# Mutating an antibody Fv against a KTSC domain-containing protein

The target was a KTSC domain-containing protein from Borreliaceae: METLTISNELSKISQVGYDSSVSELSVFFKDGRAYKYFKIEPRHFSVISKLIEDKRSVGKYLTENIFNKYDQEKL

The starting Fv, numbered sequentially along each chain: VH: QVQLVQSGAEVKKPGASVKVSCKASGYTFTDVFIHWVRQAPGQGLEWMGRINPDSGRTKYAPRLQDRVTMTRDTSTSTVYMELSSLRSEDTAVYYCARLEVEEENYWGQGTTVTVSS VL: DVVMTQSPLSLPVTLGQPASISCKSSQSVDDGDGDIYLNWFQQRPGQSPRRLIYWVSDRDSGVPDRFSGSGSGTDFTLKISRVEAEDVGVYYCMQLVLATATFGQGTRLEIK

This is the structural model for those sequences.
């Protein structure tokens, strides 16, 4: 699983991980919550990586495209 | 174009169950979560839960999780909400809805469920 | 759990006058870089709810420009610049987080 760290100190999200072998995205919050999302195409992780490089909001992207559109499992 | 059409009104006695249907049309049924929201007479909106029609996976409001079951039938593009062990406070209008962050939201017409002895 | 608190709960308004409805969230709804995902719904008497505003201030398709949303952090406002007869109904703020919807208790707007 490849992981990316969100360095924005104001973000509620600390890390995002992606397992390409099973198409699963993991989201880790600073408060200790963690969730796994199923059937996530690799393009979502690519966009998240770019947002992190550009210091743009990952939380907005996840809300628009992931959190409310894909099945989740609490980790 | 997009429509959510719900089953008709129901009258039930306490302790019974009710199953409300919501038939979707005008879009790819399996692409979008369906939420259930209810509204008691003179009261606000209460979220009950949601289902992913593709996988059948559900999430329920904690207050209702012991009594609510949501299912779907992909062959008829229909979701179902079943509420068991009915009480008088379950008297409400029950809505199915597509609740999306940016895309358009759509609501069914509502189904009145009355629980009385 | 997020709690959304609206005020006032009842809002009588004279036709043609402005109206303002407040919504407060028990937790900040942004992700720390200024993005905010709060919605406003209108429910006319005897009808299903209809979304008016998403992302705090974006008007949904077909919503008149007399409706506007604003706010940040935990405090949000829906304004109607000039109330019309068809604006009678109940207004809800709502947050959709992790596929869970949380509604305010509603503000009933009436023409006095």
């Amino acid at each position: 699983m490849e992981t990316l760290t969100i360095s924005n100190e104001l973000s509620k999200i600390s890390q995002v991980g992606y397992d390409s072998s099973v198409s699963e995205l993991s989201v880790f919050f600073k408060d200790g919550r963690a969730y796994k999302y199923f059937k996530i195409e690799p393009r979502h992780f690519s966009v998240i990586s770019k947002l992190i490089e550009d210091k743009r909001s990952v939380g907005k992207y996840l809300t628009e495209n992931i959190f409310n559109k894909y099945d989740q499992e609490k980790l | 174009q997009v429509q959510l059409v719900q089953s008709g009104a129901e009258v039930k006695k306490p302790g019974a169950s009710v199953k409300v249907s919501c038939k979707a049309s005008g879009y790819t049924f399996t692409d979008v979560f369906i939420h259930w929201v209810r509204q008691a007479p003179g009261q606000g909106l209460e979220w009950m839960g949601r289902i992913n029609p593709d996988s059948g996976r559900t999430k329920y409001a904690p207050r209702l999780q012991d009594r609510v079951t949501m299912t779907r039938d992909t062959s008829t593009s229909t979701v179902y909400m079943e509420l068991s062990s009915l009480r008088s406070e379950d008297t409400a209008v029950y809505y199915c809805a597509r609740l999306e962050v940016e895309e358009e939201n759509y609501w069914g017409q509502g189904t009145t469920v009355t629980v009385s002895s | 759990d997020v709690v959304m608190t609206q005020s006032p709960l009842s809002l009588p308004v004279t036709l043609g006058q402005p109206a303002s409805i407040s919504c407060k969230s028990s937790q900040s709804v942004d992700d720390g870089d200024g993005d905010i995902y709060l919605n406003w719904f209108q429910q006319r008497p005897g009808q299903s709810p209809r979304r008016l505003i998403y992302w705090v201030s974006d008007r949904d398709s077909g919503v008149p420009d007399r409706f506007s949303g604003s706010g940040s952090g935990t405090d949000f406002t829906l304004k109607i610049s000039r109330v019309e007869a068809e604006d009678v109904g109940v207004y809800y703020c709502m947050q959709l987080v992790l596929a869970t919807a949380t509604f305010g208790q509603g503000t009933r707007l009436e023409i006095k």

All structures and binding effects described here, however plausible, were computed rather than measured.

## Heavy-chain S55→I

Heavy-chain S55, in CDR-H2, hydrogen-bonded to target D71. After its mutation to isoleucine, the binder was predicted to bind more loosely. No reliable pose emerged, but isoleucine lacked the hydroxyl for that bond.

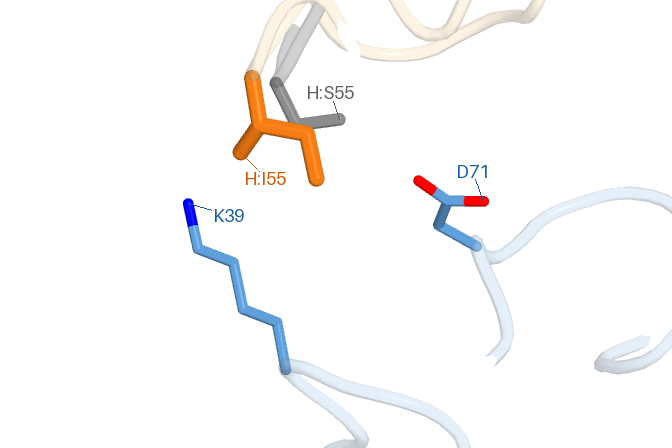
Heavy-chain S55→I, old side chain gray and new orange, with target K39 and D71 in blue. These views use one predicted model apiece and draw its polar contacts as dashes; only those that persist from model to model count as bonds in the text.

## Heavy-chain R50→K + V101→S + light-chain D35→Q + L96→H

Heavy-chain R50 grazed target D71 and Q72, and heavy-chain V101 rested against target T63 and N68. Light-chain D35 engaged target S57 and K60, and light-chain L96 met target N68. This candidate's modelled binding was weaker than the current lead's. Its pose was too uncertain to explain why.

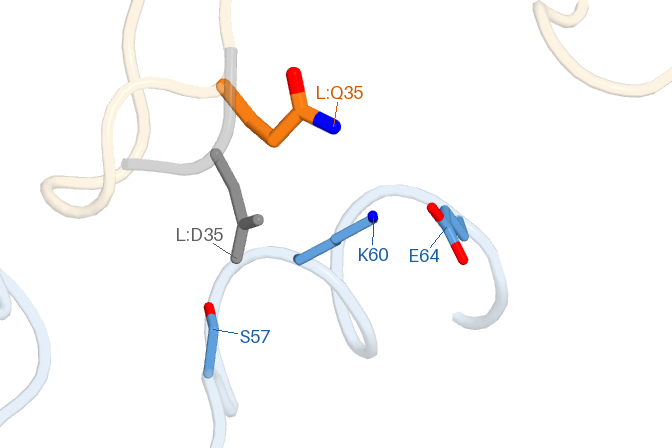
Light-chain D35→Q with target S57, K60 and E64.

## Light-chain L98→F

Light-chain L98, in CDR-L3, lay against target Y35 and F67. With phenylalanine introduced, the predicted verdict was a large improvement, making this the current lead. The ring met target F29 and F67, while the backbones of light-chain F98 and L96 gained hydrogen bonds to target N68. A larger, flat side chain probably filled this aromatic patch better.

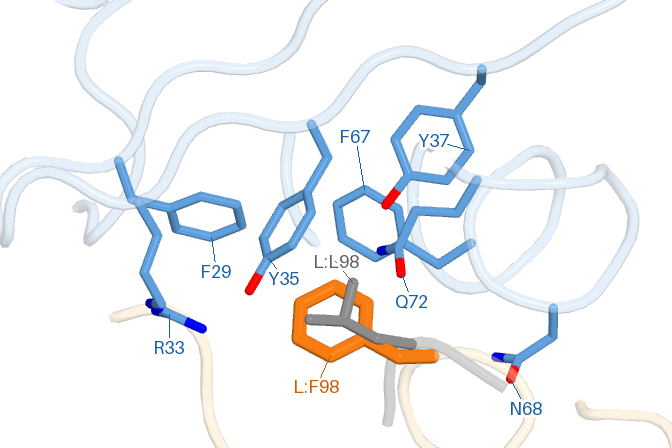
Light-chain L98→F with target F29, Y35, F67 and N68.

## Light-chain D31→N + Y37→P

In CDR-L1, light-chain D31 contacted target K12, G59 and K60, while light-chain Y37 leaned on target T63. Computed affinity improved, and both mutations were carried forward. Proline kept the T63 contact, asparagine only brushed the target, and light-chain G32 took over backbone bonding to target K12. Proline may have favored a better-fitting loop shape.

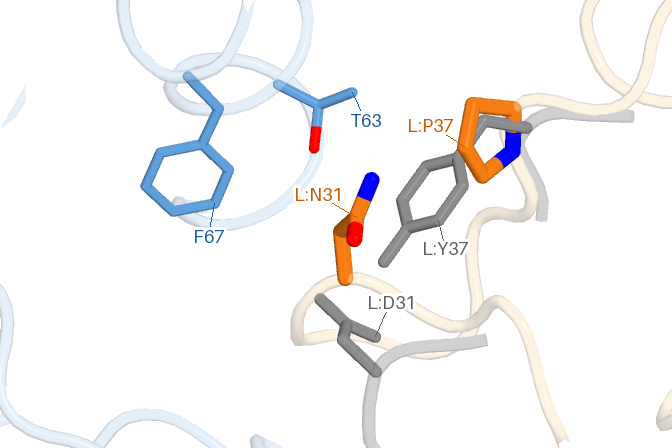
Light-chain D31→N + Y37→P with target T63 and F67, the old binder overlaid on the new pose.

## Heavy-chain V101→S + light-chain F98→Q

Heavy-chain V101 now skimmed target T63 and N68, while light-chain F98 sat against target Y35 and F67. The mutations appeared to leave predicted affinity far lower. Serine hydrogen-bonded to target N68 and glutamine to target Y37 and Q72, but these polar contacts apparently could not replace hydrophobic packing.

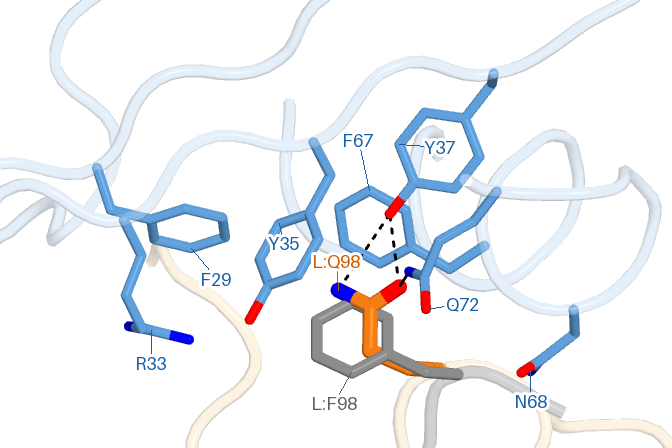
Light-chain F98→Q with target Y35, Y37, F67 and Q72.

## Heavy-chain F33→D + E103→R + light-chain D30→S + D33→G

Heavy-chain F33 covered target N68, K69 and Y70, and heavy-chain E103 paired with that lysine. Light-chain D30 touched target K12, while light-chain D33 hydrogen-bonded to target S11, S57 and the V58–G59 backbone. The candidate ended up a far weaker predicted binder. Arginine bonded to target E64 and N65, and serine to target K12, but losing the ring, the K69 salt bridge and the aspartate's network probably outweighed this.

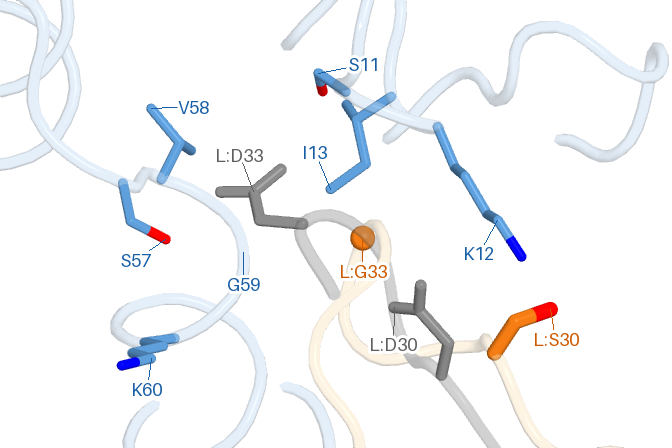
Light-chain D33→G + D30→S with target S11, K12 and S57.

## Light-chain N31→D

Light-chain N31 lightly touched target I13, F29, T63 and F67. After reversion to aspartate, the binder was expected to bind about as before, and the current lead stayed. Aspartate bonded to target S57 and the K60 backbone, but light-chain G32 lost its bond to target K12. The tie pointed to light-chain Y37→P as the source of the earlier gain.

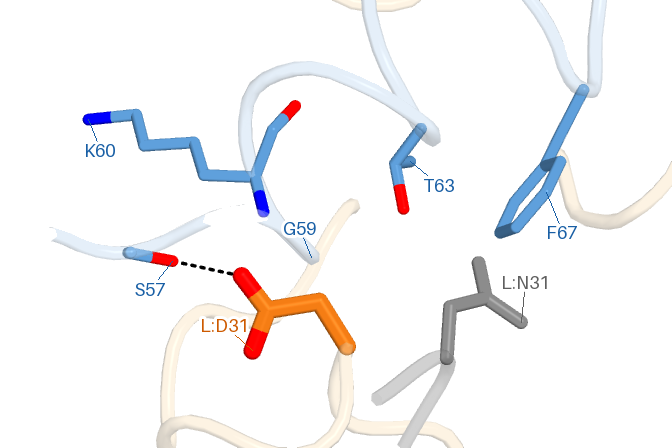
Light-chain N31→D with target S57, G59 and K60.

## Heavy-chain F33→D + E102→D

Heavy-chain F33, in CDR-H1, spanned target N68 to Y70, and heavy-chain E102 sat against like-charged target E64. This candidate bound far more weakly than the current lead in the prediction. Heavy-chain D33 only grazed target N68, while D102 kept the charge clash. Lost aromatic packing seemed the likelier cause, though it was not isolated.

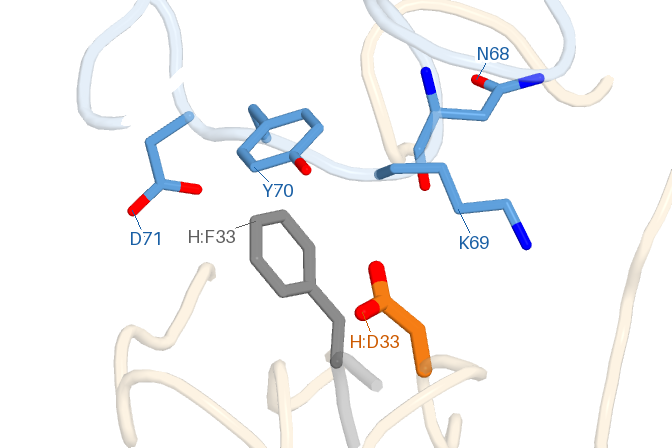
Heavy-chain F33→D with target N68, K69 and Y70.

## Heavy-chain S55→N + E103→D + light-chain D33→E + L96→N

Heavy-chain S55 and E103 engaged target D71 and K69, respectively. Light-chain D33 held target S11 and S57 to G59, and light-chain L96 met target N68. With these mutations, the computed verdict was impairment. Most polar contacts survived, but heavy-chain D103 approached like-charged target E64, and light-chain F98 lost contacts with target Y35 and N68. Similar chemistry may not have preserved the fit.

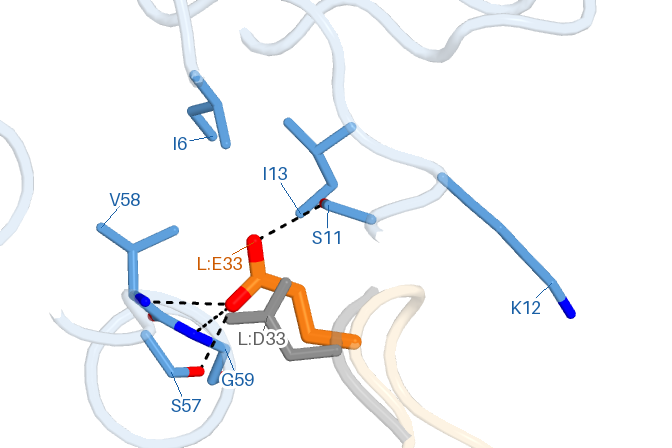
Light-chain D33→E with target S11, I13, S57 and G59.

## Light-chain V97→I

Light-chain V97 scarcely reached target N68. With isoleucine, predicted affinity was roughly retained, and the current lead stood. The contact stayed marginal, so the extra carbon probably had little to pack against.

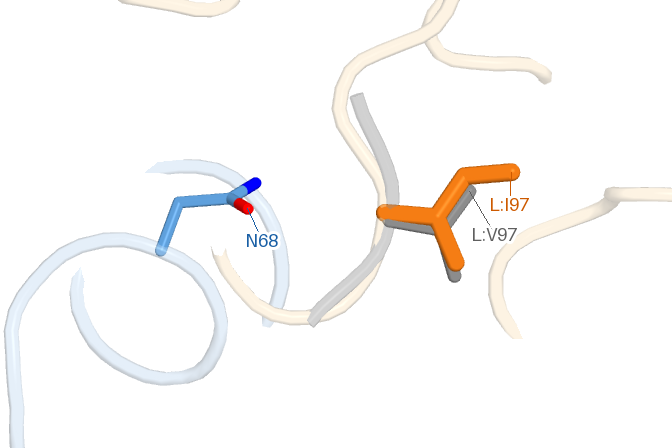
Light-chain V97→I with target N68.

## Light-chain G32→T + L96→D

Light-chain G32 shared a backbone hydrogen bond with target K12, and light-chain L96 rested on target N68. The pair seemed to leave modelled affinity lower. Threonine kept the bond and met target I13, G59 and F67, while aspartate hardly reached N68. Crowding, lost leucine packing or both could have been responsible.

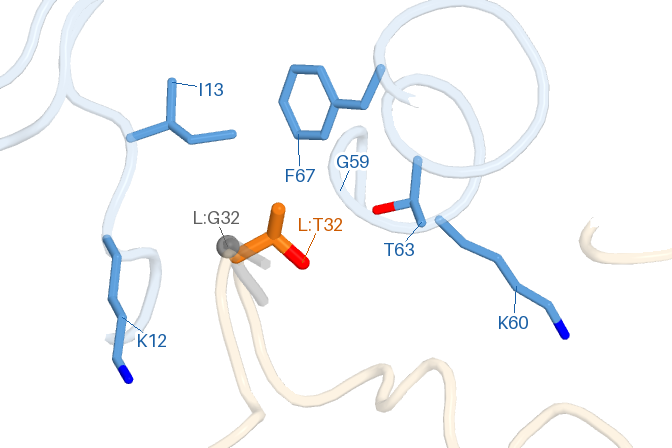
Light-chain G32→T with target K12, I13, G59 and F67.

## Heavy-chain S55→Y + E102→K + light-chain D35→K + L96→G

Heavy-chain S55 bonded to target D71, and heavy-chain E102 adjoined target E64. Light-chain D35 engaged target S57 and K60, and light-chain L96 touched target N68. The swaps produced a far weaker predicted binder. Without a dependable pose, contacts could not explain the loss.

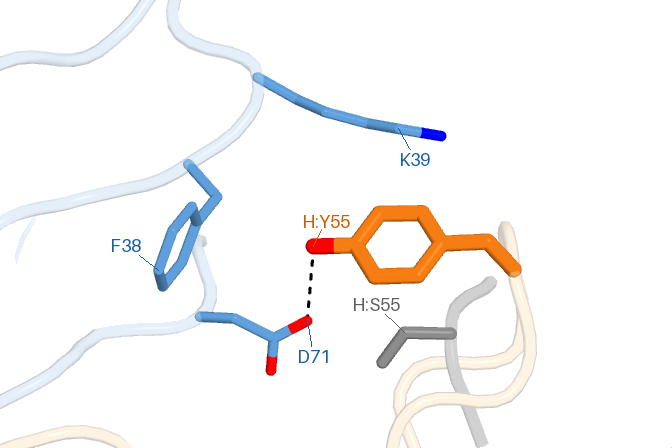
Heavy-chain S55→Y with target F38, K39 and D71.

## Light-chain D35→E + A99→T

Light-chain D35 hydrogen-bonded to target S57 and touched K60, while light-chain A99 held target N68 through packing and a backbone bond. After both mutations, looser binding was predicted. Threonine kept alanine's contacts, but glutamate lost the S57 bond, and heavy-chain F33 and light-chain F98 each lost some packing. The larger side chains may have disturbed a close fit.

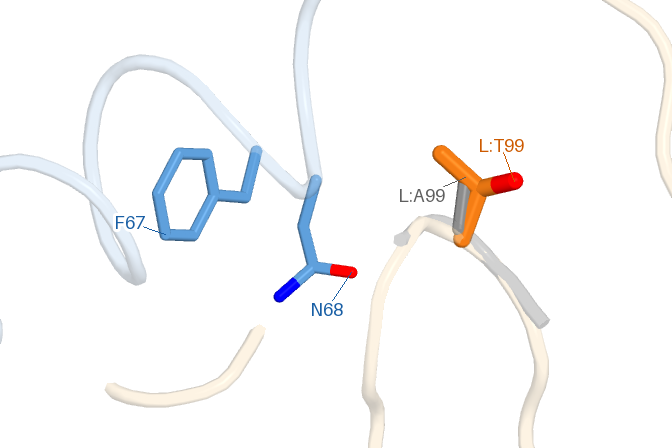
Light-chain A99→T with target F67 and N68.

## Light-chain A99→E

Light-chain A99, tucked against target N68, was next mutated alone. This candidate's computed binding was far weaker than the current lead's. Glutamate kept the backbone bond but lost the packing, suggesting that a long, charged side chain fitted poorly here.

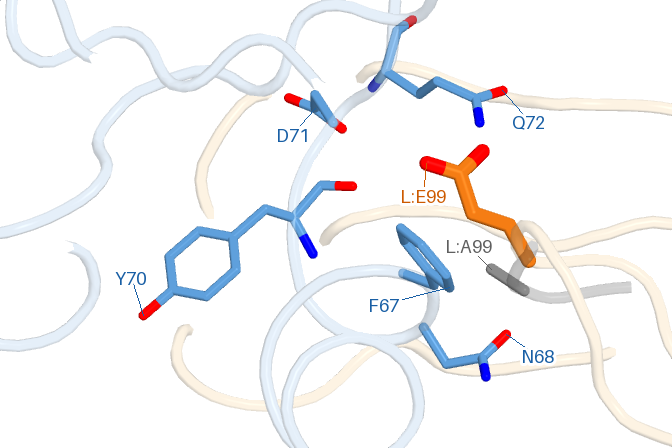
Light-chain A99→E with target F67, N68 and D71.

## Light-chain G32→M

Light-chain G32 bonded to target K12, backbone to backbone. With methionine introduced, the predicted verdict was impairment. The side chain reached target I13, G59 and F67, but the bond disappeared, perhaps because the added bulk displaced the loop.

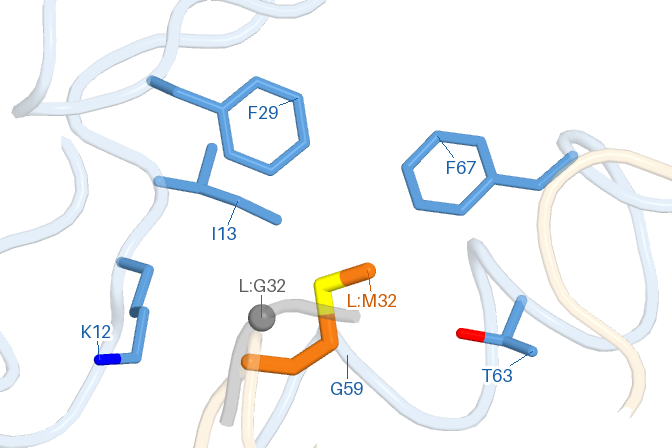
Light-chain G32→M with target K12, I13, G59 and F67.

## Heavy-chain E102→Y + light-chain D33→K

Heavy-chain E102 abutted target E64, and light-chain D33 bonded to target S11 and S57 to G59. Expected affinity diminished sharply versus the current lead. Tyrosine only brushed E64, and lysine found no stable contact. The hydroxyls and backbone amides that had surrounded aspartate probably favored a carboxylate.

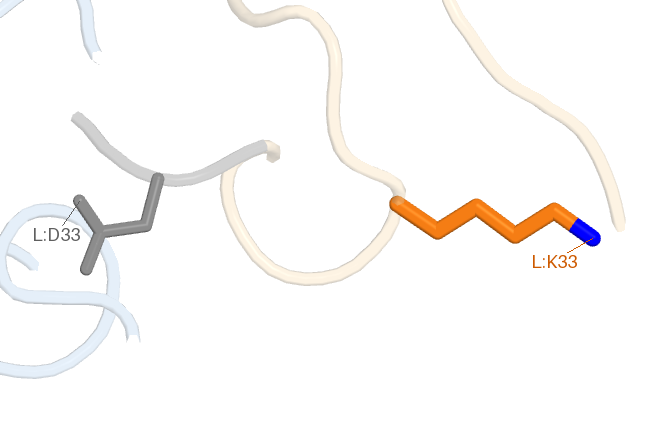
Light-chain D33→K, the old binder overlaid on the new pose, with no target residue near enough to draw.

## Heavy-chain V32→Y + E102→K + light-chain N31→D + V97→I

Heavy-chain V32 had no lasting target contact, heavy-chain E102 faced target E64, and light-chain N31 and V97 made glancing contacts. Together, the mutations appeared to leave predicted affinity higher, and this became the current lead.

Tyrosine grazed target K69, lysine lay against target E64, aspartate engaged target G59 and K60, and isoleucine stayed peripheral. Each light-chain mutation had been neutral alone, so relief of repulsion at E64 was a plausible explanation, although neither heavy-chain mutation was isolated.

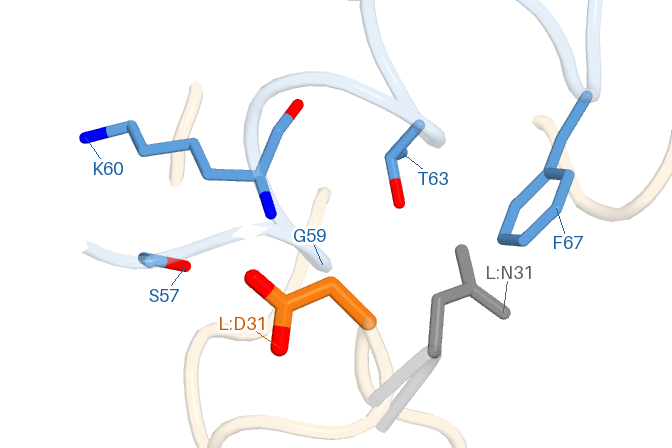
Light-chain N31→D with target G59, K60 and T63.

## Light-chain D30→N + G32→A

Light-chain D30 formed a salt bridge with target K12, whose backbone bonded to light-chain G32. With both swapped, the candidate was predicted to bind much like the current lead, which was kept. Asparagine bonded to target R33, and alanine preserved the backbone bond while touching target I13 and G59. These gains may have offset losing the salt bridge and light-chain D31's contacts.

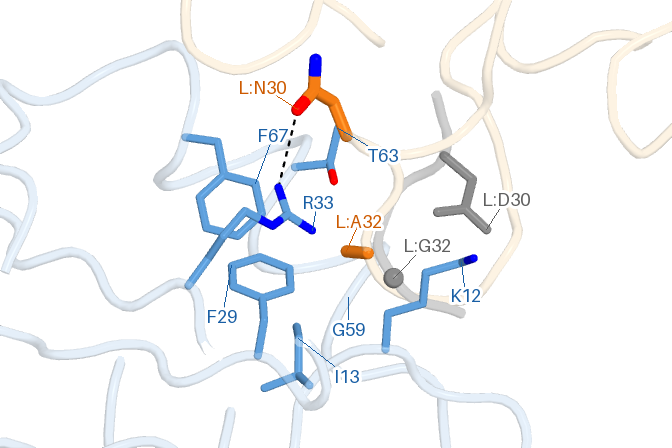
Light-chain G32→A + D30→N with target K12, I13, R33 and G59.

## What this target wants from a binder

The best design carried heavy-chain V32→Y + E102→K and light-chain Y37→P + V97→I + L98→F. It was predicted to bind far better than the start, with a confidently modelled interface.

Its sequence was: VH: QVQLVQSGAEVKKPGASVKVSCKASGYTFTDYFIHWVRQAPGQGLEWMGRINPDSGRTKYAPRLQDRVTMTRDTSTSTVYMELSSLRSEDTAVYYCARLEVKEENYWGQGTTVTVSS VL: DVVMTQSPLSLPVTLGQPASISCKSSQSVDDGDGDIPLNWFQQRPGQSPRRLIYWVSDRDSGVPDRFSGSGSGTDFTLKISRVEAEDVGVYYCMQLIFATATFGQGTRLEIK

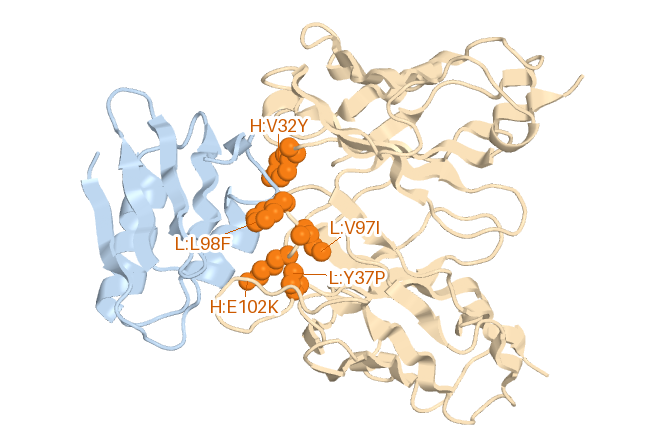
The final complex, target pale blue and binder pale orange, with side chains differing from the start as orange spheres.

The predictions favored an aromatic ring at light-chain 98, against target Y35 and F67, and proline at light-chain 37, beside target T63. They also favored small residues where the backbone made hydrogen bonds: alanine at light-chain 99 and glycine, or possibly alanine, at light-chain 32. Serine suited heavy-chain 55, opposite target D71.

Less directly, combined mutations supported heavy-chain F33 and light-chain L96 around target N68, light-chain D33 and D35 near target S57, and complementary charges in CDR-H3, with heavy-chain E103 facing target K69 and heavy-chain K102 facing target E64. Light-chain 31 and 97 tolerated conservative mutations.

The predictions disfavored trading the aromatic rings for polar groups, removing or reversing the charge of light-chain D33, and placing long side chains at light-chain 32 or 99.